# Substitutions in an antibody Fv against a sunflower SUMO-like domain

Our target is the putative rad60/SUMO-like domain, ubiquitin-related domain protein from Helianthus annuus.

Target sequence: MDNKISESGDSIKVIVKDQHDVKMYFMMKKDVPVKKLLLDYCRRQRLVFREVNFLLNGSRFQPHLTPNELEMETGDEFEAMSPVLGGAGA

Starting Fv, with VH and VL each numbered sequentially: VH: QVQLVQSGAEVKKPGASVKVSCKASGYSFTDHVFHWVRQAPGQGLEWIGEFLAYFIGMNYNEKFKSKATMTVDTSTNTAYMELSSLRSEDTAVYYCASGDLESSLVDMEYWGQGTLVTVSS VL: DIQMTQSPSSLSASVGDRVTITCSASSSVKYLYWYQQKPGKAPKLLIYDASKLQSGVPSRFSGSGSGTDYTFTISSLQPEDIATYYCQQSSPNYYTFGQGTKVEIK

The predicted pose of the binder on its target:
């Protein structure tokens, strides 16, 4: 049975990596705010979203914008900068 | 006020399928992560899979990839899990569980009451 | 594939006793949770991130540990604490429960 949530078929594969270049891969709809993806990343890593600074391909961005609004493509990367991840790695 | 209400008990024969429902109230499915967990009689808890309403694909425990199919109807705030090719070993209570995506450090804060599925010849 | 083993499988104790349950992982885990399940009921989350109490959970419950070895403690057992207790690890893409520890009153 198919996933009804992905009805549009318009999706991209996006990367979120930490400060140690450990990558997680996500398939998301292009009309969904990127904040939802970043919240899921934080959930999986047990991070508090507001304590993490994210960059999109090295630059700032507005998290409530969608991949379409941010003109994202498959392979685009978010980098997570966190005191918890950085502290654990140090 | 947050509630997960599951469908009633089912009795099935080996080889049949069953579809269990989990209706959420007090919040929207798009704001939570959802899980399915089972518990065979006298046994422990076993994670089946998880989903988020707006991502492509579901994340399943490998043991259950060919057994379970999760779907969601966001217009009714209802999650479904279909179990195929039932065997007596699939007799269990099936729970849905959820957690707030926004600020939760927990995935399984809210639990449904469970649905007993009995598979017997 | 991380296996979680609880010890003991069951125990009996008197009201007021300190109860300790251990949870051992087959390899290091980062995120550890404790649940209480009373007969005929769904599990209830008590402790997240190894040692943090969920809202509304009595302070007699506590957790500790890291890596592969975790401990759950009830400092003064109450009659309403009769239940089965489960540890659970969280990995980014899957979840594993311990086999459970049944706690009874003598």

Every structure and binding outcome here is a computed prediction, not a measurement.

## VH Gly57Thr+Glu102Met

Gly57, in CDR-H2, grazes target Asn3. Glu102, in CDR-H3, forms a salt bridge with target Lys35 and rests against Leu39. With Gly57Thr+Glu102Met, predicted affinity stays about where it was, so the starting design remains the incumbent.

Thr57 brushes target Met27, and Met102 keeps only the Leu39 contact. The pose shifts: VH Ser104 gains hydrogen bonds to target Arg46 and Leu47, and VH Asp107 pairs with Arg46, perhaps offsetting the lost bridge.

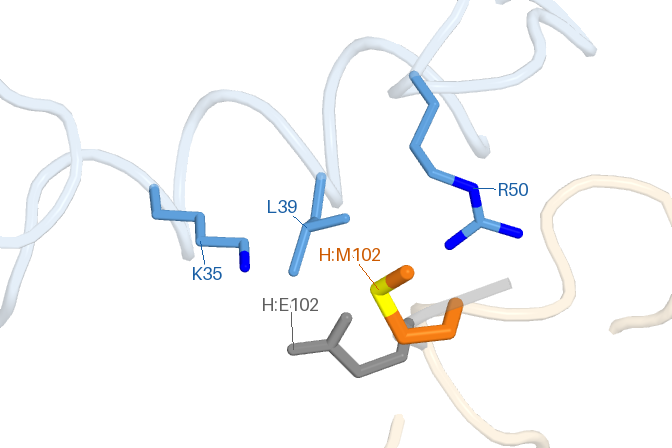
VH Glu102Met near target Lys35 and Leu39, with the old side chain gray, the new one orange and target residues blue. Throughout, dashed lines are the polar contacts of just the one model drawn; only those that persist from model to model count as bonds in the text.

## VH Leu101Tyr

Leu101, in CDR-H3, lies against Leu39 and Asp40 on the target's helix. Model output for Leu101Tyr: severely impaired binding. No reliable pose emerges, so I can only suspect that the ring is too bulky.

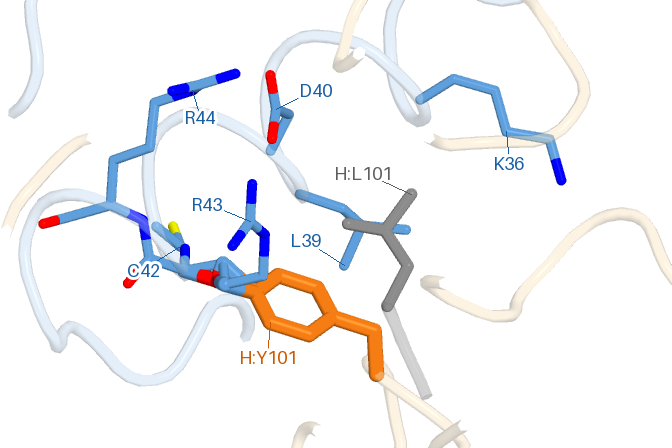
VH Leu101Tyr near target Leu39, Asp40 and Arg43.

## VH Phe55Tyr

Phe55, in CDR-H2, touches target Met28, Leu37 and Asp40. Consider Phe55Tyr, which is predicted to improve binding and becomes the incumbent.

In a shifted pose, the ring meets target Phe26, Met28 and Asp40, and a hydrogen bond forms to Asp40. Tyrosine likely suits this spot because it offers hydrophobic packing while giving the carboxylate a partner.

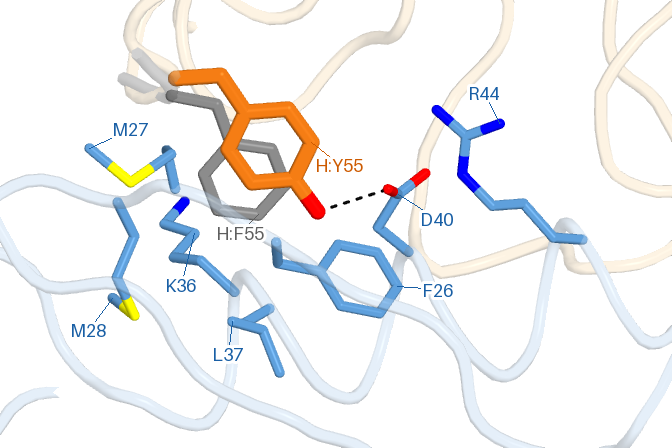
VH Phe55Tyr among target Phe26, Met28, Leu37 and Asp40.

## VH Ile56Phe

Next door, Ile56 contacts target Lys4 and Ser11. Here's my read of the prediction for Ile56Phe: probably a loss in affinity. The ring settles on target Lys29 instead. VH Tyr55 gains hydrogen bonds to the target backbone, but these apparently cannot replace isoleucine's fit.

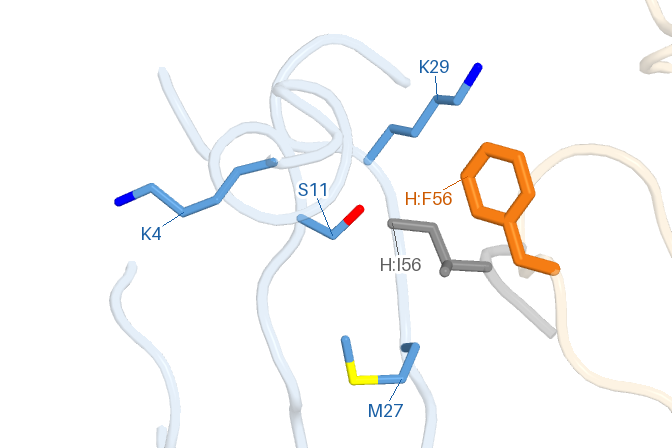
VH Ile56Phe near target Lys4, Ser11 and Lys29.

## VH Ile56His+Ser104Arg

Again Ile56 starts against target Lys4 and Ser11, while Ser104, in CDR-H3, hydrogen-bonds to target Arg46 and Leu47. With Ile56His+Ser104Arg, predicted affinity falls.

His56 hydrogen-bonds to target Ser11 and touches Met27. Arg104 trades serine's bonds for contact with target Val48. That trade may be costly, but either substitution could be responsible.

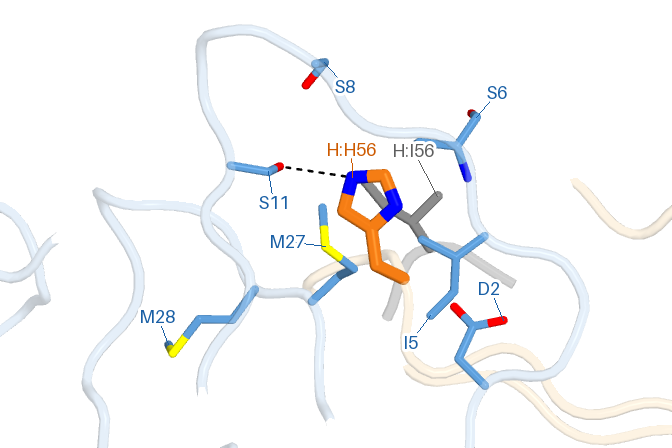
VH Ile56His near target Ser11 and Met27.

## VH Leu52His

Leu52, in CDR-H2, leans on target Asp40. Model output for Leu52His: greatly impaired binding. Histidine only skims target Ile5, and VL Pro92 loses its backbone hydrogen bond to target Arg44. A polar ring here may unsettle how the Fv sits on the helix.

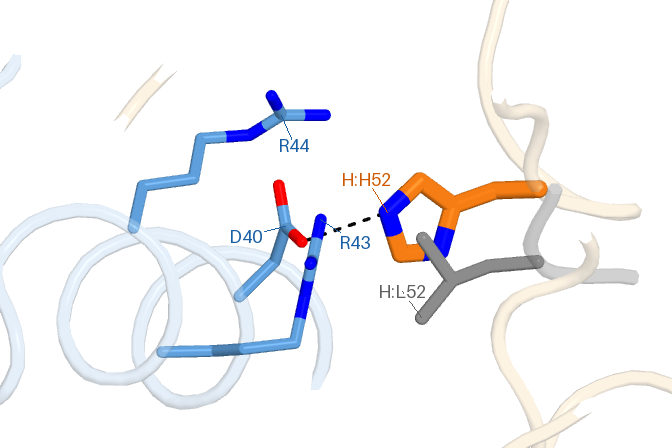
VH Leu52His near target Asp40, Arg43 and Arg44.

## VH Thr30Asp

Thr30, in CDR-H1, hydrogen-bonds through its backbone to target Lys36. Consider Thr30Asp, which leaves modelled binding much the same, so the incumbent stays. Aspartate hardly reaches that lysine, which may be why its charge adds nothing. Elsewhere, VH Leu105 gains contact with target Arg46.

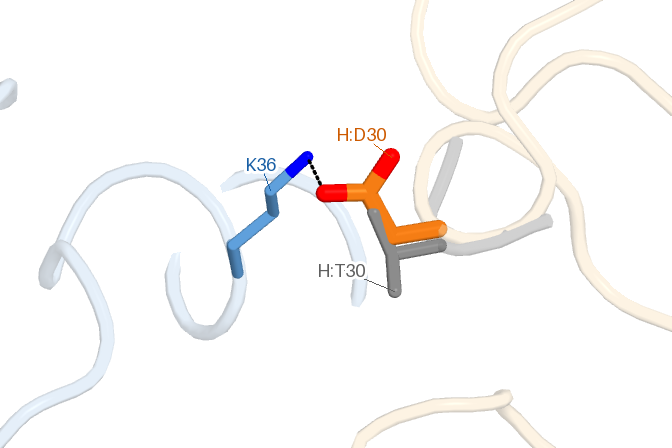
VH Thr30Asp beside target Lys36.

## VH Val33Leu+Ser104Ala

Val33, in CDR-H1, sits against target Arg43, and Ser104 bonds to target Arg46 and Leu47. My read of the model for this mutant: probably a large loss in affinity.

Leu33 still touches Arg43, but Ala104 loses both hydrogen bonds, and VL Asn93 loses its bond to target Arg44. Crowding, lost bonds or both could explain it.

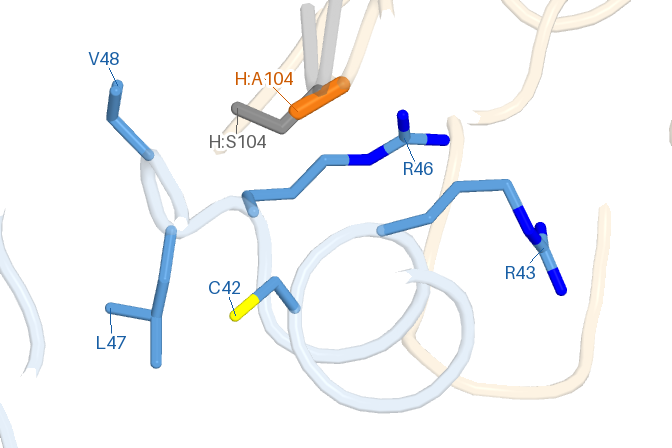
VH Ser104Ala near target Arg43, Arg46 and Leu47.

## VH Val33Ile

Now Val33, on target Arg43, changes alone. With Val33Ile, computed affinity falls. The contact persists, so the contacts offer no explanation, though space may be too tight for one more carbon.

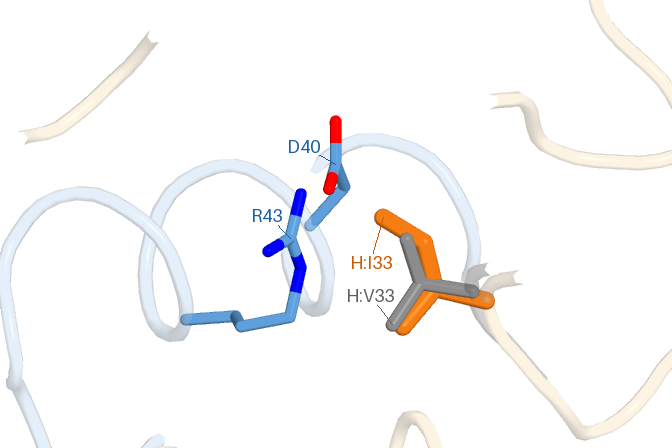
VH Val33Ile near target Asp40 and Arg43.

## VH Val33Tyr

The same valine against target Arg43 now becomes aromatic. Model output for Val33Tyr: impaired binding. Tyrosine also reaches Arg43. Every larger residue tried here accompanies a predicted loss, suggesting a preference for valine's size.

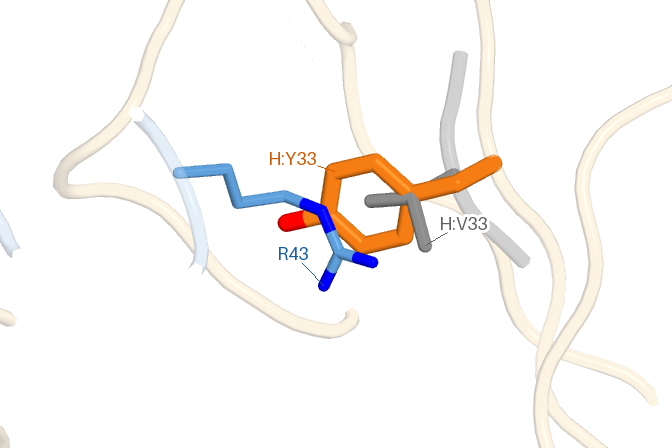
VH Val33Tyr beside target Arg43.

## VH Asn59Ser

Asn59, in CDR-H2, has no lasting contact with the target. Consider Asn59Ser, which is expected to worsen binding. Serine grazes target Arg44, while VH Leu105 and VL Tyr31 gain contacts. None of that explains the loss; perhaps asparagine supports the loop.

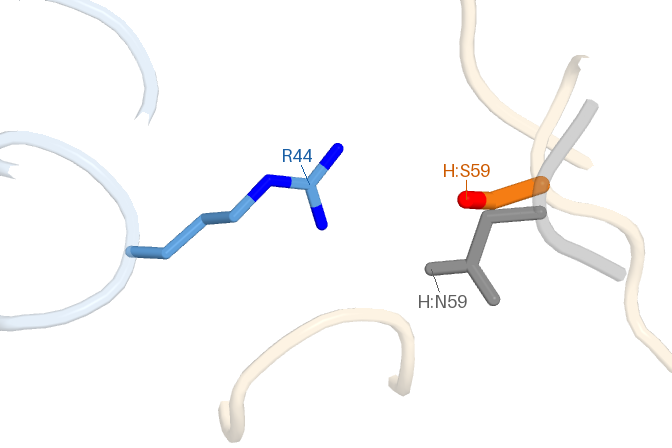
VH Asn59Ser beside target Arg44.

## VH Asp107Pro

Asp107, in CDR-H3, forms salt bridges with target Arg43 and Arg46. Here's my read on Asp107Pro: probably a loss in modelled affinity.

Proline makes no stable target contact, although VH Met58 and Asn59 pick up the target's N-terminus. Removing a negative charge beside two arginines is the likely cost, and proline may also distort the loop.

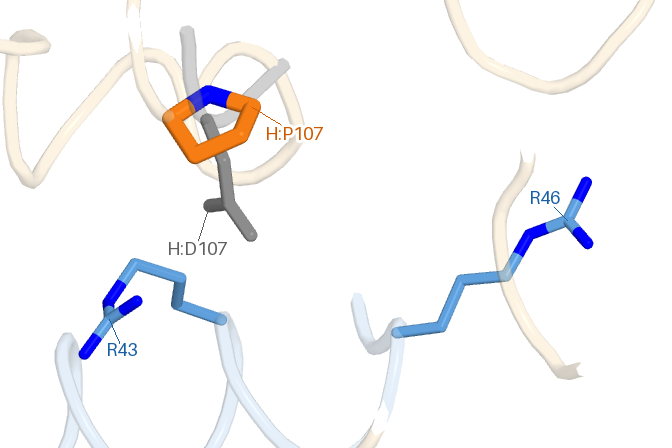
VH Asp107Pro near target Arg43 and Arg46.

## VH Leu52Phe+Ile56Leu

Leu52 touches target Asp40, and Ile56 touches target Lys4 and Ser11. With Leu52Phe+Ile56Leu, predicted affinity falls sharply. There is no dependable pose and no way to divide the blame. Both positions stay hydrophobic, so shape probably matters.

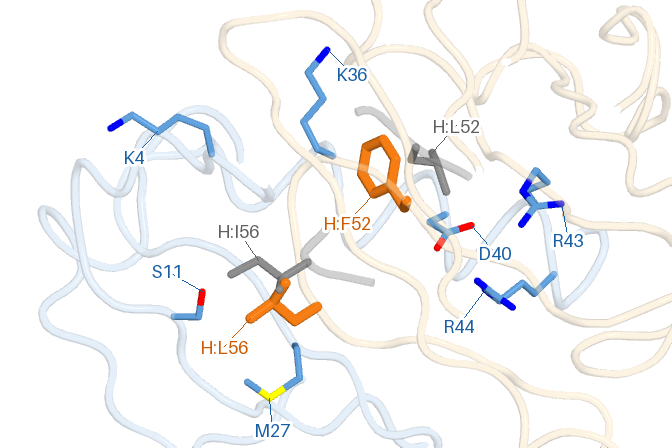
VH Leu52Phe+Ile56Leu near target Ser11, Met27 and Asp40.

## VH Val33Leu+Leu101Ala

Both residues face the target's helix, Val33 at Arg43 and Leu101 at Leu39 and Asp40. Model output for this mutant: heavily impaired binding. The pose is too uncertain to read. One substitution might crowd the helix while the other leaves a gap.

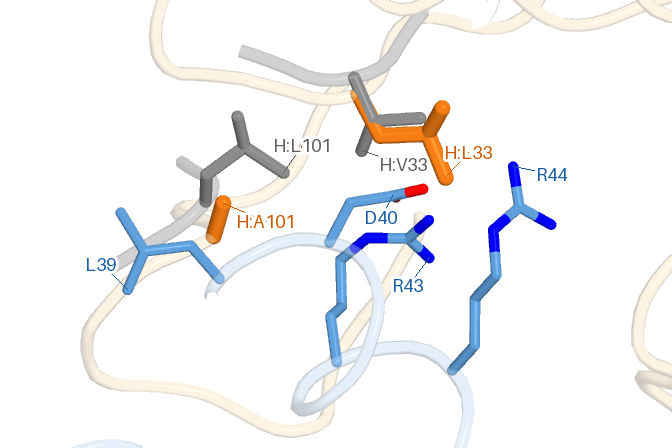
VH Val33Leu+Leu101Ala near target Leu39, Asp40 and Arg43.

## VH Tyr54Ile

Tyr54, in CDR-H2, lies against target Val32 and Lys36, hydrogen-bonds to the Lys36 backbone, and pairs backbone to backbone with target Lys29. Consider Tyr54Ile, which improves predicted binding and joins Tyr55 in the incumbent.

Isoleucine keeps the packing and the Lys29 bond, giving up the hydrogen bond to Lys36. No new contact explains the gain, but a compact aliphatic group may fit better beside Val32.

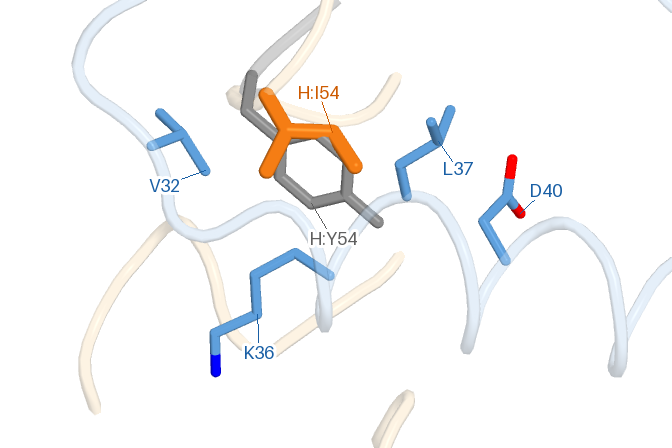
VH Tyr54Ile among target Val32, Lys36 and Leu37.

## VH Ala53Asp+Ile56Val

In CDR-H2, the Ala53 backbone hydrogen-bonds to target Lys29. Ile56 now touches target Ser11 and Lys29 and shares a backbone hydrogen bond with Met27. My read of this prediction: probably a gain in affinity, and we carry both substitutions forward.

Asp53 forms a salt bridge with Lys29, while Val56 keeps Ser11 and the Met27 bond. VH Ile54 gains target Leu37, and VH Glu102 loses its bridge to target Lys35. The new charge pair and the smaller side chain could each help, but neither is tested alone.

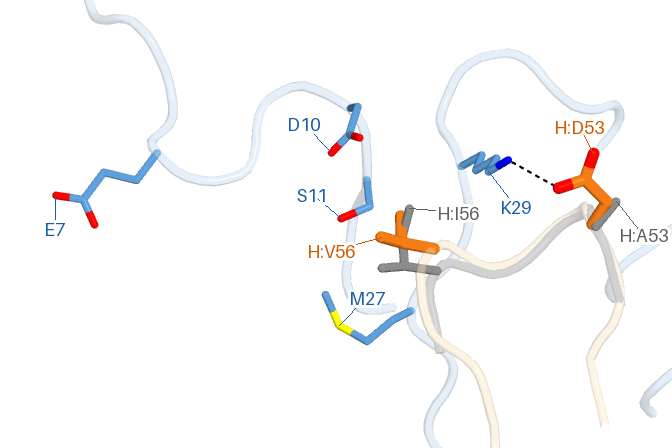
VH Ala53Asp+Ile56Val near target Ser11, Met27 and Lys29.

## VH Thr30Ser

In this incumbent, Thr30 only brushes target Lys36. With Thr30Ser, predicted affinity stays roughly level, so we keep threonine. Serine hydrogen-bonds to Lys36, and VL Tyr31 to the backbone of target Arg43. These bonds may do little more than replace bonds to water.

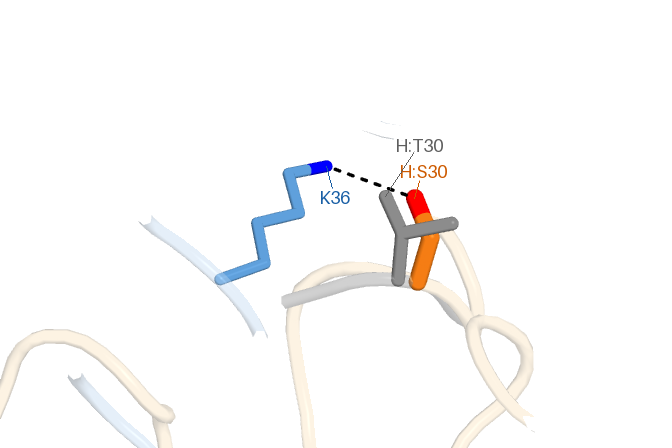
VH Thr30Ser beside target Lys36.

## VH Phe29Val

Phe29, in CDR-H1, makes no persistent target contact. Model output for Phe29Val: impaired binding. Valine makes none either, and hydrogen bonds gained elsewhere do not explain a loss. Phenylalanine here commonly anchors the loop in the VH core, so shrinking it may loosen CDR-H1.

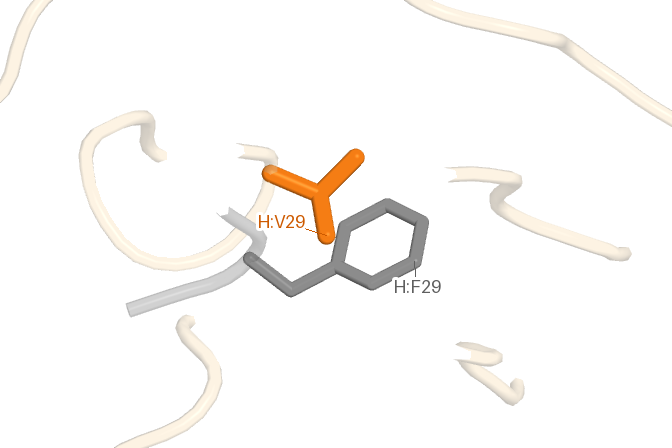
VH Phe29Val, with no target residue close enough to draw.

## VH Ala53Asp+Tyr54Ile+Phe55Tyr+Ile56Val

Our best design carries these four adjacent CDR-H2 substitutions. It is predicted to bind far better than the start, with a confidently modelled interface.

Final sequence: VH: QVQLVQSGAEVKKPGASVKVSCKASGYSFTDHVFHWVRQAPGQGLEWIGEFLDIYVGMNYNEKFKSKATMTVDTSTNTAYMELSSLRSEDTAVYYCASGDLESSLVDMEYWGQGTLVTVSS VL: DIQMTQSPSSLSASVGDRVTITCSASSSVKYLYWYQQKPGKAPKLLIYDASKLQSGVPSRFSGSGSGTDYTFTISSLQPEDIATYYCQQSSPNYYTFGQGTKVEIK

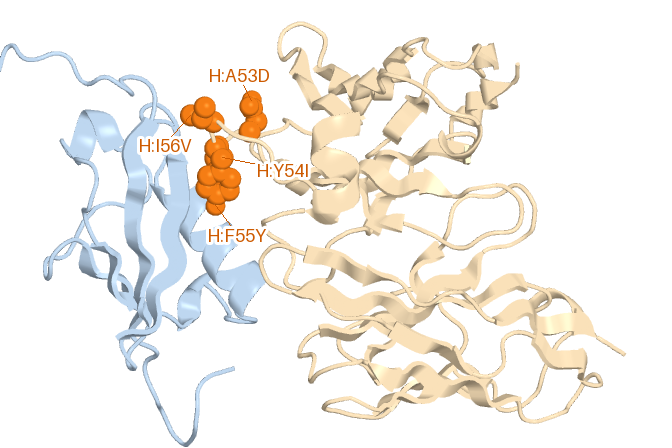
The final complex, with the target pale blue, the binder pale orange and the substituted side chains as orange spheres.

So what does this target want? The predictions favor a CDR-H2 that bonds to the target backbone at Met27 and Lys29 and fits closely between strand and helix. In VH, that means isoleucine at 54, tyrosine at 55 to reach target Asp40, and, as a pair, aspartate at 53 with valine at 56.

Along the helix, they favor keeping the aliphatic VH Val33, Leu52 and Leu101. Acidic side chains meet the target's positive charges: VH Asp107 pairs with Arg43 and, though never varied, VH Asp31 with Lys36, VH Glu50 with Arg44 and VL Asp49 with Arg46.

The predictions argue against enlarging VH 33, putting rings at VH 52, 56 or 101, and placing proline at VH 107. They also favor keeping VH Phe29 and Asn59, which seem to matter without steadily touching the target.